# Binding an exposed strand of UMP kinase

The edge of a β-strand offers backbone hydrogen bonds that water already satisfies, and a binder must replace them while fitting its side chains among the neighbours. Here the target is UMP kinase from the Microgenomates group, possibly just one domain of it. The site is a strand flanked by helices, where charged and nonpolar residues lie close together.

Target sequence: MSKTMAERVDRAMLKLTGELFGEKDKNISFERYDFVARQILQIVDVTNIQMAIVVGGGNIFRGRQAATYVDHTEADAMGMLATVMNGIGLREALDRNGTPDTRLMTAFDVHDFAEPFIRPKARHHLDEHRLVIIAGGLGRPNFSTDSAVAQYAD

Starting minibinder, 65 residues: DRFIVIEVSMDGDDIFVTVESAGQRVTYRSNEPRDTEPQEYNTTVAGFDITIIFDGRNVTVTVRR

Backbone model:
């Protein structure tokens, strides 16, 4: 007797500008992290969708505005770290507001705070019903983790 | 199996929400006047019902099966 039930796997990628996590007088707003986290959890709870979240860092650092003060490579490094700060903030908010074991993954080594982003590992986390936050681009304006997230939908 | 991408971005005072799945791509833009009533958009992408509400600097995205 064979078991032929194919499990339906719906997946989403949520791409969030860092500006969502700031306010006029605060570069970082913990209330904004909570607001975003609750919307994410509502979506997952209602739809049972597996979700990865890409976060920006523009509320903390904008490389274009620093162009006359720091060289491009150093500005990119600052920008990558800003995205990790928002990743941590959102992970903490998700933990405060829900039960999923959220994983923060980064394109560069921040091993005390995040796992390295590796597509099979990110897919494994999603298969285990964990939310995955992806931060830390490689310093190129058009670099994206979209292809890695899209590949697990296949 | 369904894969959906939701992107929330900002350009100046404008908020953009882009929803994409299976070759369908739709972008919604917040209203220019800041003192208007909240804007609500409803769409269906890949069988998900999506509601987007712009209210000042806040954007709410609700996804339903």
């Amino acid at each position: 007797m064979s078991k032929t039930m194919a499990e339906r796997v719906d997946r989403a990628m949520l791409k969030l500008t860092g500006e969502l996590f700031g306010e006029k007088d605060k570069n970082i707003s913990f209330e904004r992290y909570d607001f975003v986290a609750r919307q994410i959890l509502q979506i997952v709870d209602v739809t049972n969708i597996q979700m990865a979240i890409v976060v920006g860092g523009g509320n903390i650092f904008r490389g274009r505005q620093a162009a006359t003060y720091v060289d491009h490579t150093e500005a990119d490094a600052m920008g990558m770290l800003a995205t990790v700060m928002n990743g941590i903030g959102l992970r903490e908010a998700l933990d405060r507001n829900g039960t999923p074991d959220t994983r923060l993954m980064t394109a560069f080594d921040v091993h005390d705070f995040a796992e390295p982003f590796i597509r099979p590992k990110a897919r494994h986390h999603l298969d285990e019903h964990r939310l995955v936050i992806i931060a830390g681009g490689l310093g190129r304006p058009n670099f994206s983790t979209d292809s890695a997230v899209a590949q697990y939908a296949d | 199996d369904r894969f959906i991408v939701i992107e929330v971005s900002m350009d100046g005072d404008d908020i953009f929400v882009t929803v994409e799945s299976a070759g369908q791509r739709v972008t919604y833009r917040s209203n220019e006047p800041r003192d208007t009533e909240p804007q609500e958009y409803n769409t269906t992408v890949a069988g998900f019902d999506i509601t987007i509400i712009f209210d000042g600097r806040n954007v709410t995205v609700t996804v339903r099966r």

Every structure and every effect on binding described here is computed, and none is measured.

The binder's first strand pairs with the target from R11 to T17, while its sixth lies against the helix bearing target Q39 and I43. A script chooses the swaps, always in the binder, and each variant is compared with the parent sequence, the best design so far.

## D1Q+F3L+V8A+R65S

Binder D1 hydrogen-bonds to the backbone of target V9, and F3 rests on target R11, M13 and A153. Binder V8 packs against target L16 and L20, while R65 grazes target V46 and T47.

This variant is predicted to lose affinity. Q1 makes added contacts and L3 shifts toward target A12 and V149, but S65 has no steady partner and A8 loses the leucine packing. Alanine may be too short there, though the swaps cannot be judged separately.

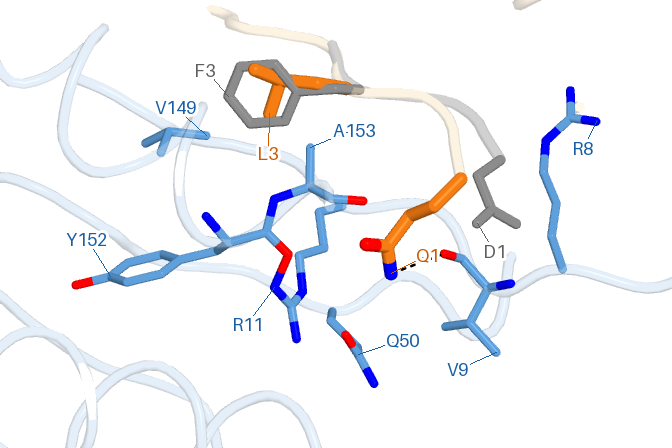
D1Q+F3L near target V9, R11 and A153, with old side chains gray, new ones orange and target residues blue. The close-ups each come from a single predicted structure, whose polar contacts are dashed; some don't hold up in repeat predictions, and the text doesn't count them.

## D1N

Binder D1, at the chain's tip, both packs on target V9 and hydrogen-bonds to its backbone.

With D1N, the binder's modelled hold tightens, and this becomes the parent sequence. N1 keeps those contacts and adds packing on target R8. Asparagine has nearly aspartate's shape without its charge, which may suit a spot near the target's acidic E7 and D10.

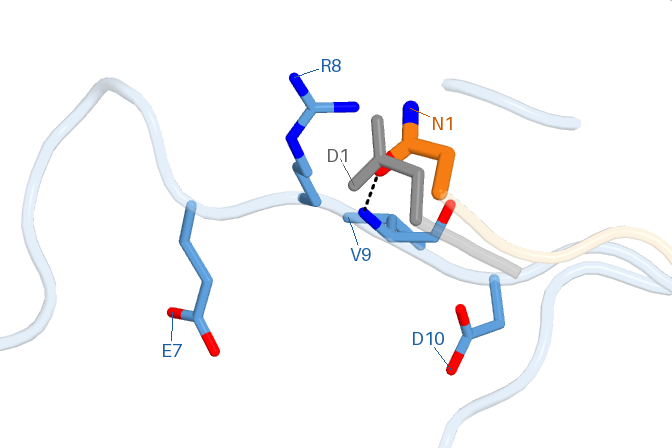
D1N beside target E7, R8, V9 and D10.

## R2N+V8D+S9Q+T60N

Binder R2 forms a salt bridge with target D10, and V8 sits against target L16 and L20. Binder S9 brushes target T17, and T60 packs on target Q39.

The computed call is a large loss. The strands stay paired, but N2 lacks the salt bridge, N60 makes only glancing contact, and D8 puts a carboxylate against the leucines. Shielding a charge from water is costly and probably contributes.

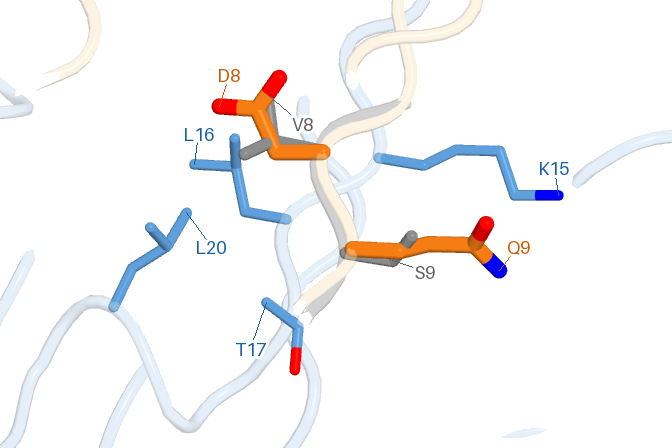
V8D+S9Q with target K15, L16, T17 and L20.

## E7M

Binder E7 lies against the side chain of target K15.

This swap weakens predicted affinity. M7 still packs on the lysine, so the contacts alone do not explain it. Glutamate may supply an electrostatic attraction, even without a salt bridge, that neutral methionine cannot.

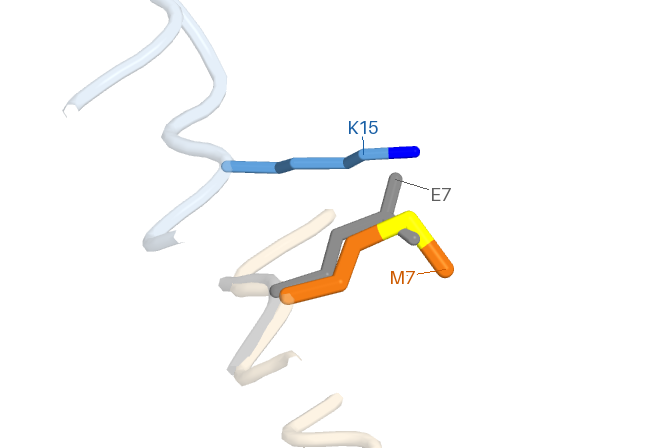
E7M next to target K15.

## F3M+I4K+V61M+R65W

Binder F3 covers target R11, A12, M13 and D146, and I4 pairs with the target strand while packing on its A12. Binder V61 makes a backbone hydrogen bond with target Q39, and R65 now forms a salt bridge with target D10.

Predicted binding is greatly diminished, and no reliable complex emerges. A lysine facing nonpolar target A12 is one suspect, but any of these swaps could contribute.

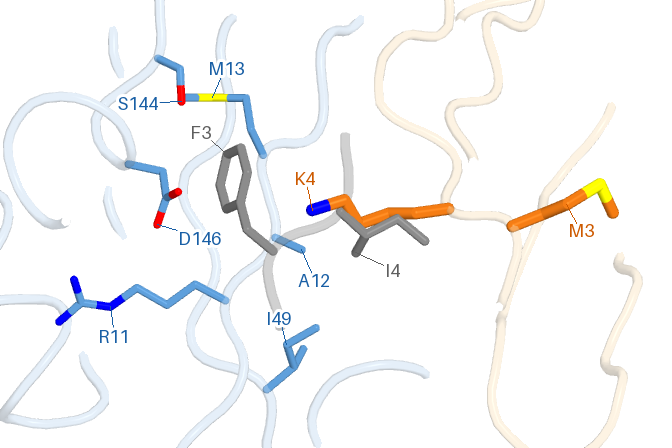
F3M+I4K overlaid on the parent's pose, near target R11, A12, M13 and I49.

## E7Y+N58V+V63L+R65N

Binder E7 touches target K15, and N58 hydrogen-bonds to target R32 while packing on F35. Binder V63 meets target I43 and T47, and R65 pairs with target D10.

Following these swaps, the binder is expected to bind far less tightly. Its placement is too uncertain to read contacts from. Several polar groups change together, so the cause remains open.

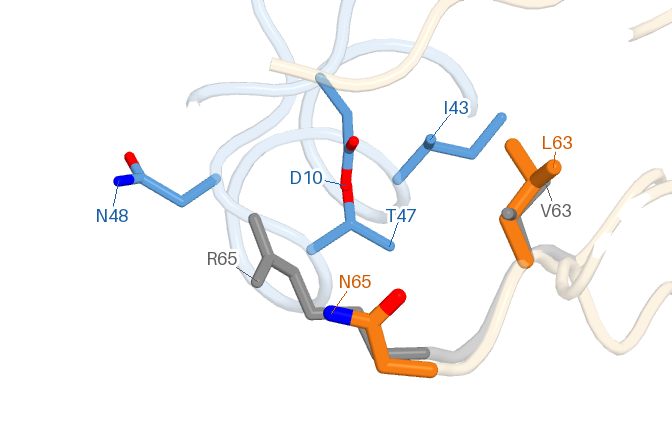
V63L+R65N overlaid on the parent's pose, near target D10, I43 and T47.

## R2M+I4V+I6L+V8A

All these residues belong to the binder's pairing strand. R2 bridges to target D10, while I4, I6 and V8 pack on target A12, L14 and the L16/L20 pair, respectively.

The variant loses much of its predicted affinity and has no dependable bound structure. Removing a charge while trimming or reshaping the nonpolar side chains may leave the strand poorly supported.

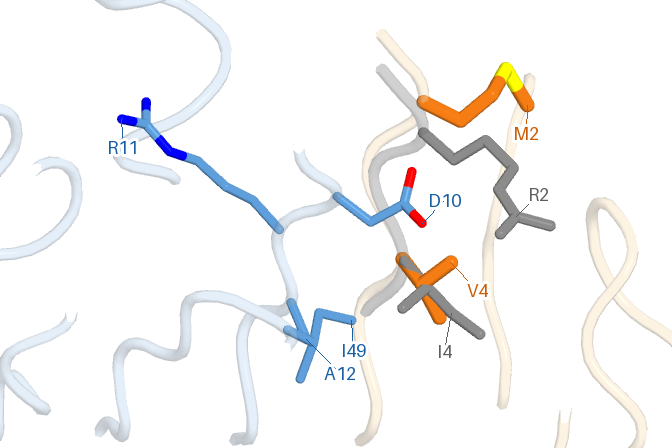
R2M+I4V overlaid on the parent's pose, near target D10, R11, A12 and I49.

## I4L+R57L+V61I+R65N

Binder I4 packs on target A12, and R57 grazes target R32. The backbone of binder V61 hydrogen-bonds with target Q39, while R65 bridges to target D10 and touches T47.

With these swaps, the predicted hold tightens, and all are carried into the new parent sequence. L4 and I61 retain their backbone bonds, yet the A12 packing and the R65 salt bridge disappear, and L57 only skims the target. The contacts do not account for the gain, and no single swap can claim it.

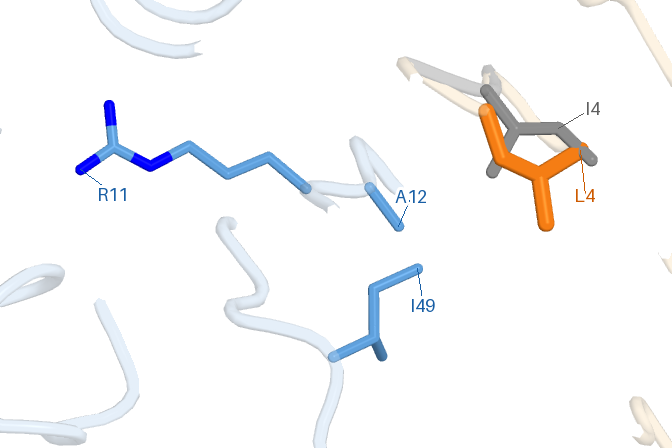
I4L beside target R11, A12 and I49.

## N1W+I6T+M10T+V63M

Binder N1 holds target V9, and I6 packs on target L14. Binder M10 lies over target T17 and E19, and V63 meets target I43 and T47.

The modelled result is a large loss. W1 moves to target R11 and R123, and binder R2 loses its hold on target D10. T6 keeps its contacts, T10 scarcely reaches its partners, and M63 retains only target I43. The bulky tryptophan may displace the strand's tip, although it is not tested alone.

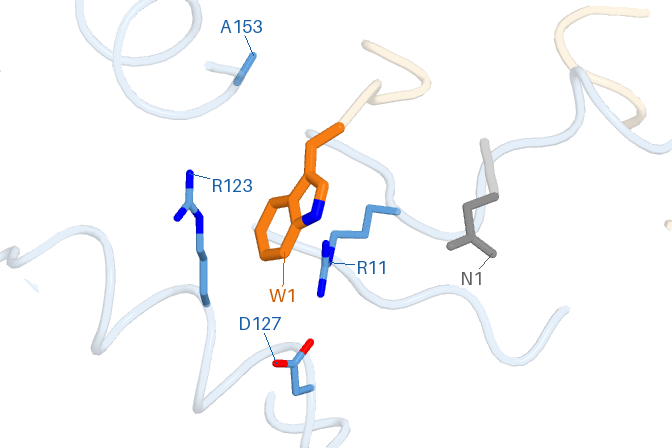
N1W near target R11, R123, D127 and A153, with the old binder laid onto the new pose.

## V8M

Binder V8 pairs through its backbone with target K15 and T17, and its side chain meets target L16 and L20.

This swap sharply weakens predicted affinity. M8 packs on target L14 and L16, leaving L20, and binder N58 loses its hydrogen bond to target R32. Other contacts form, but the long, flexible methionine probably fits less well than compact, strand-favouring valine.

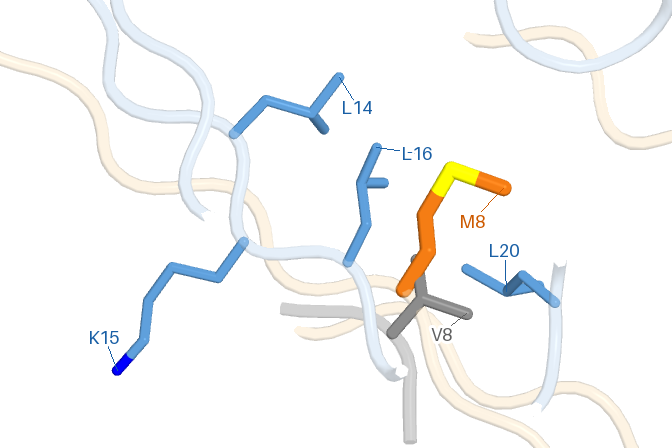
V8M among target L14, K15, L16 and L20.

## E32M

Binder E32 sits in a loop with no steady target contact.

Predicted binding is essentially preserved, and the parent sequence stays. M32 also has no regular partner, which likely explains why losing the charge matters little.

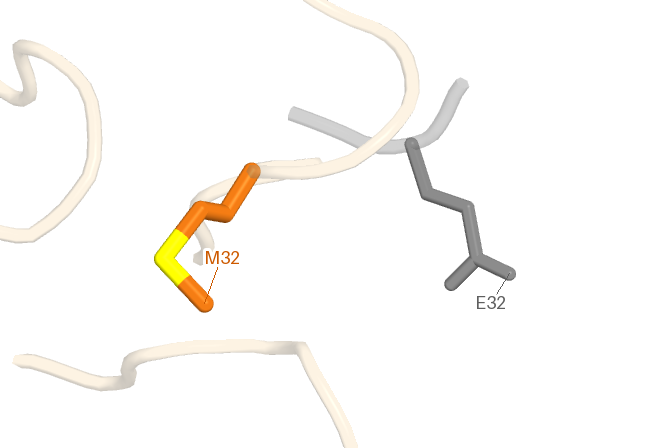
E32M with the old binder laid onto the new pose and no target residue close enough to draw.

## R2K+V5E+E7D+V8I

Binder R2 bridges to target D10, and V5 skims target M13 and K15. Binder E7 packs on that lysine, and V8 on target L16 and L20.

Following these swaps, the binder is expected to bind less tightly. D7 gains a salt bridge with target K15, but K2 loses the one with target D10. I8 keeps the leucine contacts, and E5 remains peripheral. Even chemically similar replacements may alter reach and fit, and a new ion pair does not guarantee a net gain.

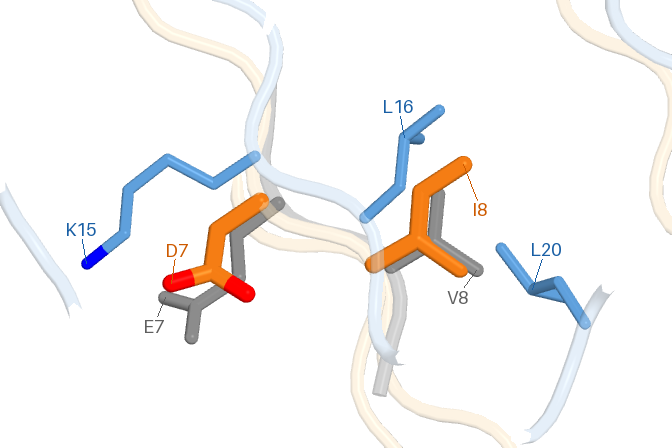
E7D+V8I with target K15, L16 and L20.

## Y28H

Binder Y28 lies on the third strand and makes no lasting contact with the target.

The variant roughly keeps its predicted affinity and is not carried forward. H28 is likewise outside the interface, so the change of ring probably has little to disturb.

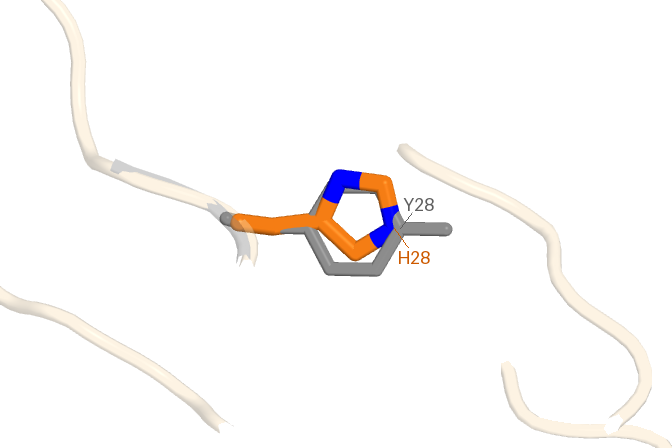
Y28H, with no target residue close enough to draw.

## F3H+M10W+N58F+V63T

Binder F3 spans target R11, A12, M13, V149 and A150, and M10 touches target T17 and E19. Binder N58 engages target R32 and F35, and V63 rests on target I43 and T47.

With these swaps, the modelled hold loosens greatly, leaving no trustworthy pose. Histidine and threonine bring polarity to largely nonpolar patches, while the other swaps add bulky rings. Either kind of change could be responsible.

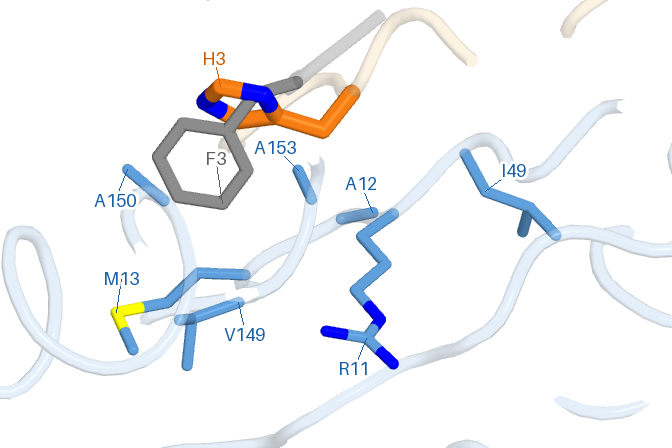
F3H overlaid on the parent's pose, near target R11, M13, V149 and A150.

## L4K

Binder L4 makes backbone hydrogen bonds with target R11 and M13.

The computed call is a large loss, with no reliable placement of the binder. Position 4 lies near target A12 and I49, where isoleucine and leucine are both accommodated. Lysine likely brings a charge into nonpolar surroundings, which may also help explain the earlier variant containing I4K.

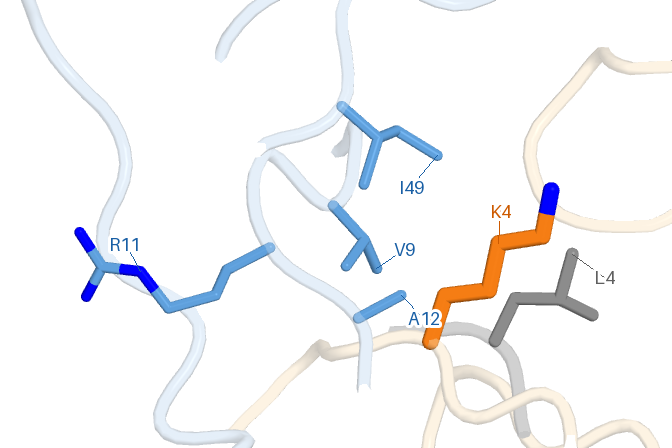
L4K near target V9, R11, A12 and I49.

## R34E

Binder R34 is a loop residue without a consistent target partner.

The swap leaves predicted affinity about as it is, so the parent sequence is retained. E34 also stays clear of the target, although binder F3 picks up target Y152. The charge reversal is probably too remote to matter.

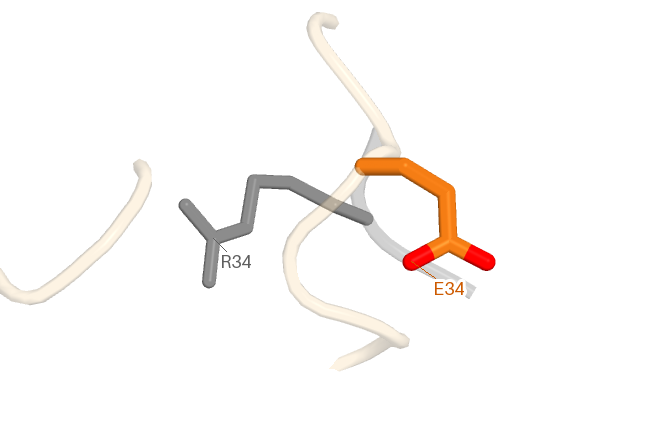
R34E, with no target residue close enough to draw.

## E7Y

Binder E7 places its acidic side chain against target K15.

Predicted binding is greatly diminished. Y7 still packs on the lysine, and binder V5 gains contact with target M13, so lost packing is no explanation. As with methionine, the missing negative charge may matter, and the rigid ring may be an additional burden.

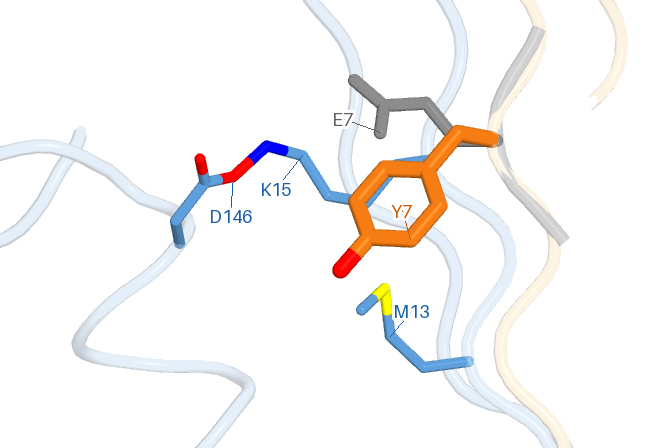
E7Y with target M13, K15 and D146.

## R2Y

Binder R2 makes a salt bridge and a hydrogen bond with target D10, and its backbone pairs with target R11.

Following R2Y, the binder is expected to bind much less tightly. Y2 only brushes target R11, binder N1 releases target V9, and binder F3 leaves target V149. Arginine appears to secure this whole end of the strand.

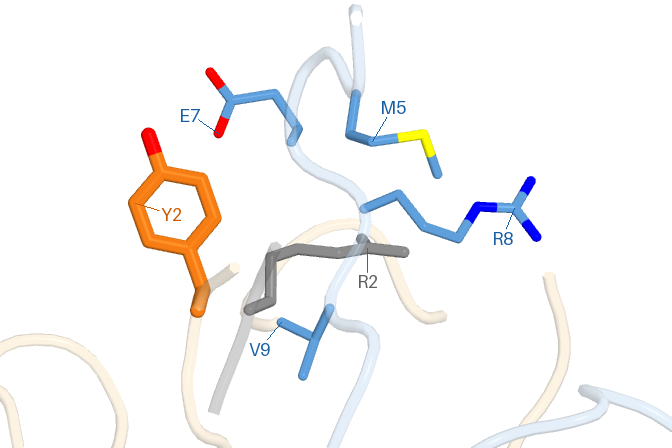
R2Y near target M5, E7, R8 and V9, with the old binder laid onto the new pose.

## N1Y

Binder N1 packs on target V9 and hydrogen-bonds to its backbone.

The N1Y variant suffers a large loss of predicted affinity. Y1 merely grazes target R8, V9 and D10, and the hydrogen bond is gone. Aspartate, asparagine and glutamine all preserve that bond, whereas tyrosine and tryptophan do not, suggesting that a large ring fits poorly here.

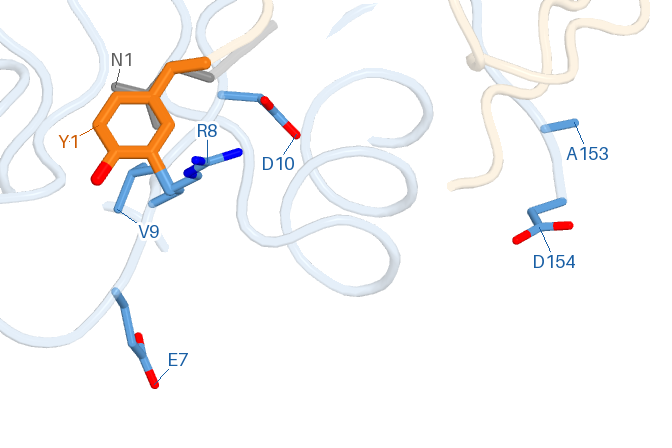
N1Y near target E7, R8, V9 and D10.

## The resulting design and what the target wants

The best design overall carries D1N+I4L+R57L+V61I+R65N. Its interface is confidently modelled, and its predicted binding is far better than that of the starting binder.

Final sequence: NRFLVIEVSMDGDDIFVTVESAGQRVTYRSNEPRDTEPQEYNTTVAGFDITIIFDGLNVTITVRN

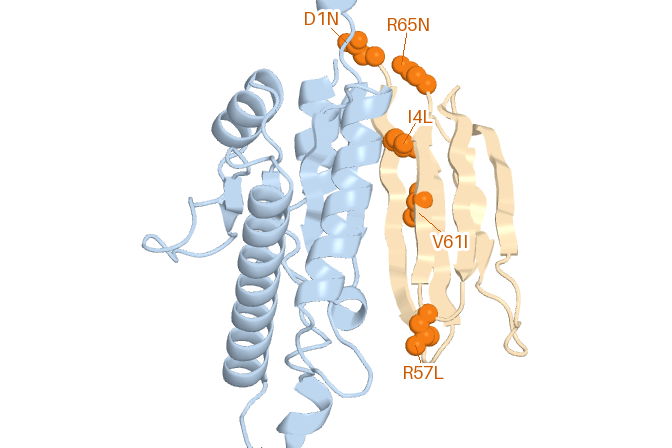
The whole final complex, with the target pale blue, the binder pale orange and side chains that differ from the start as orange spheres.

The predictions favor a binder strand paired with target R11 to T17, with side chains matched to each stretch. At its tip, they favor small, neutral N1 against target V9 and R2 bridging to target D10. Position 4 suits a nonpolar residue such as leucine, position 7 glutamate beside target K15, and position 8 valine against target L16 and L20.

Binder F3 covers the patch around target M13 and V149, I6 meets target L14, and M10 lies over target T17 and E19. On the sixth strand, N58 engages target R32, positions 59 to 61 hold target Q39, and V63 packs on target I43 and T47. These positions are changed only in combinations, if at all, so their individual preferences are less certain.

The predictions argue against large aromatic rings at binder positions 1, 2 and 7, lysine at 4, and methionine at 7 or 8. Binder positions 28, 32 and 34 lie outside the interface and tolerate the swaps tried.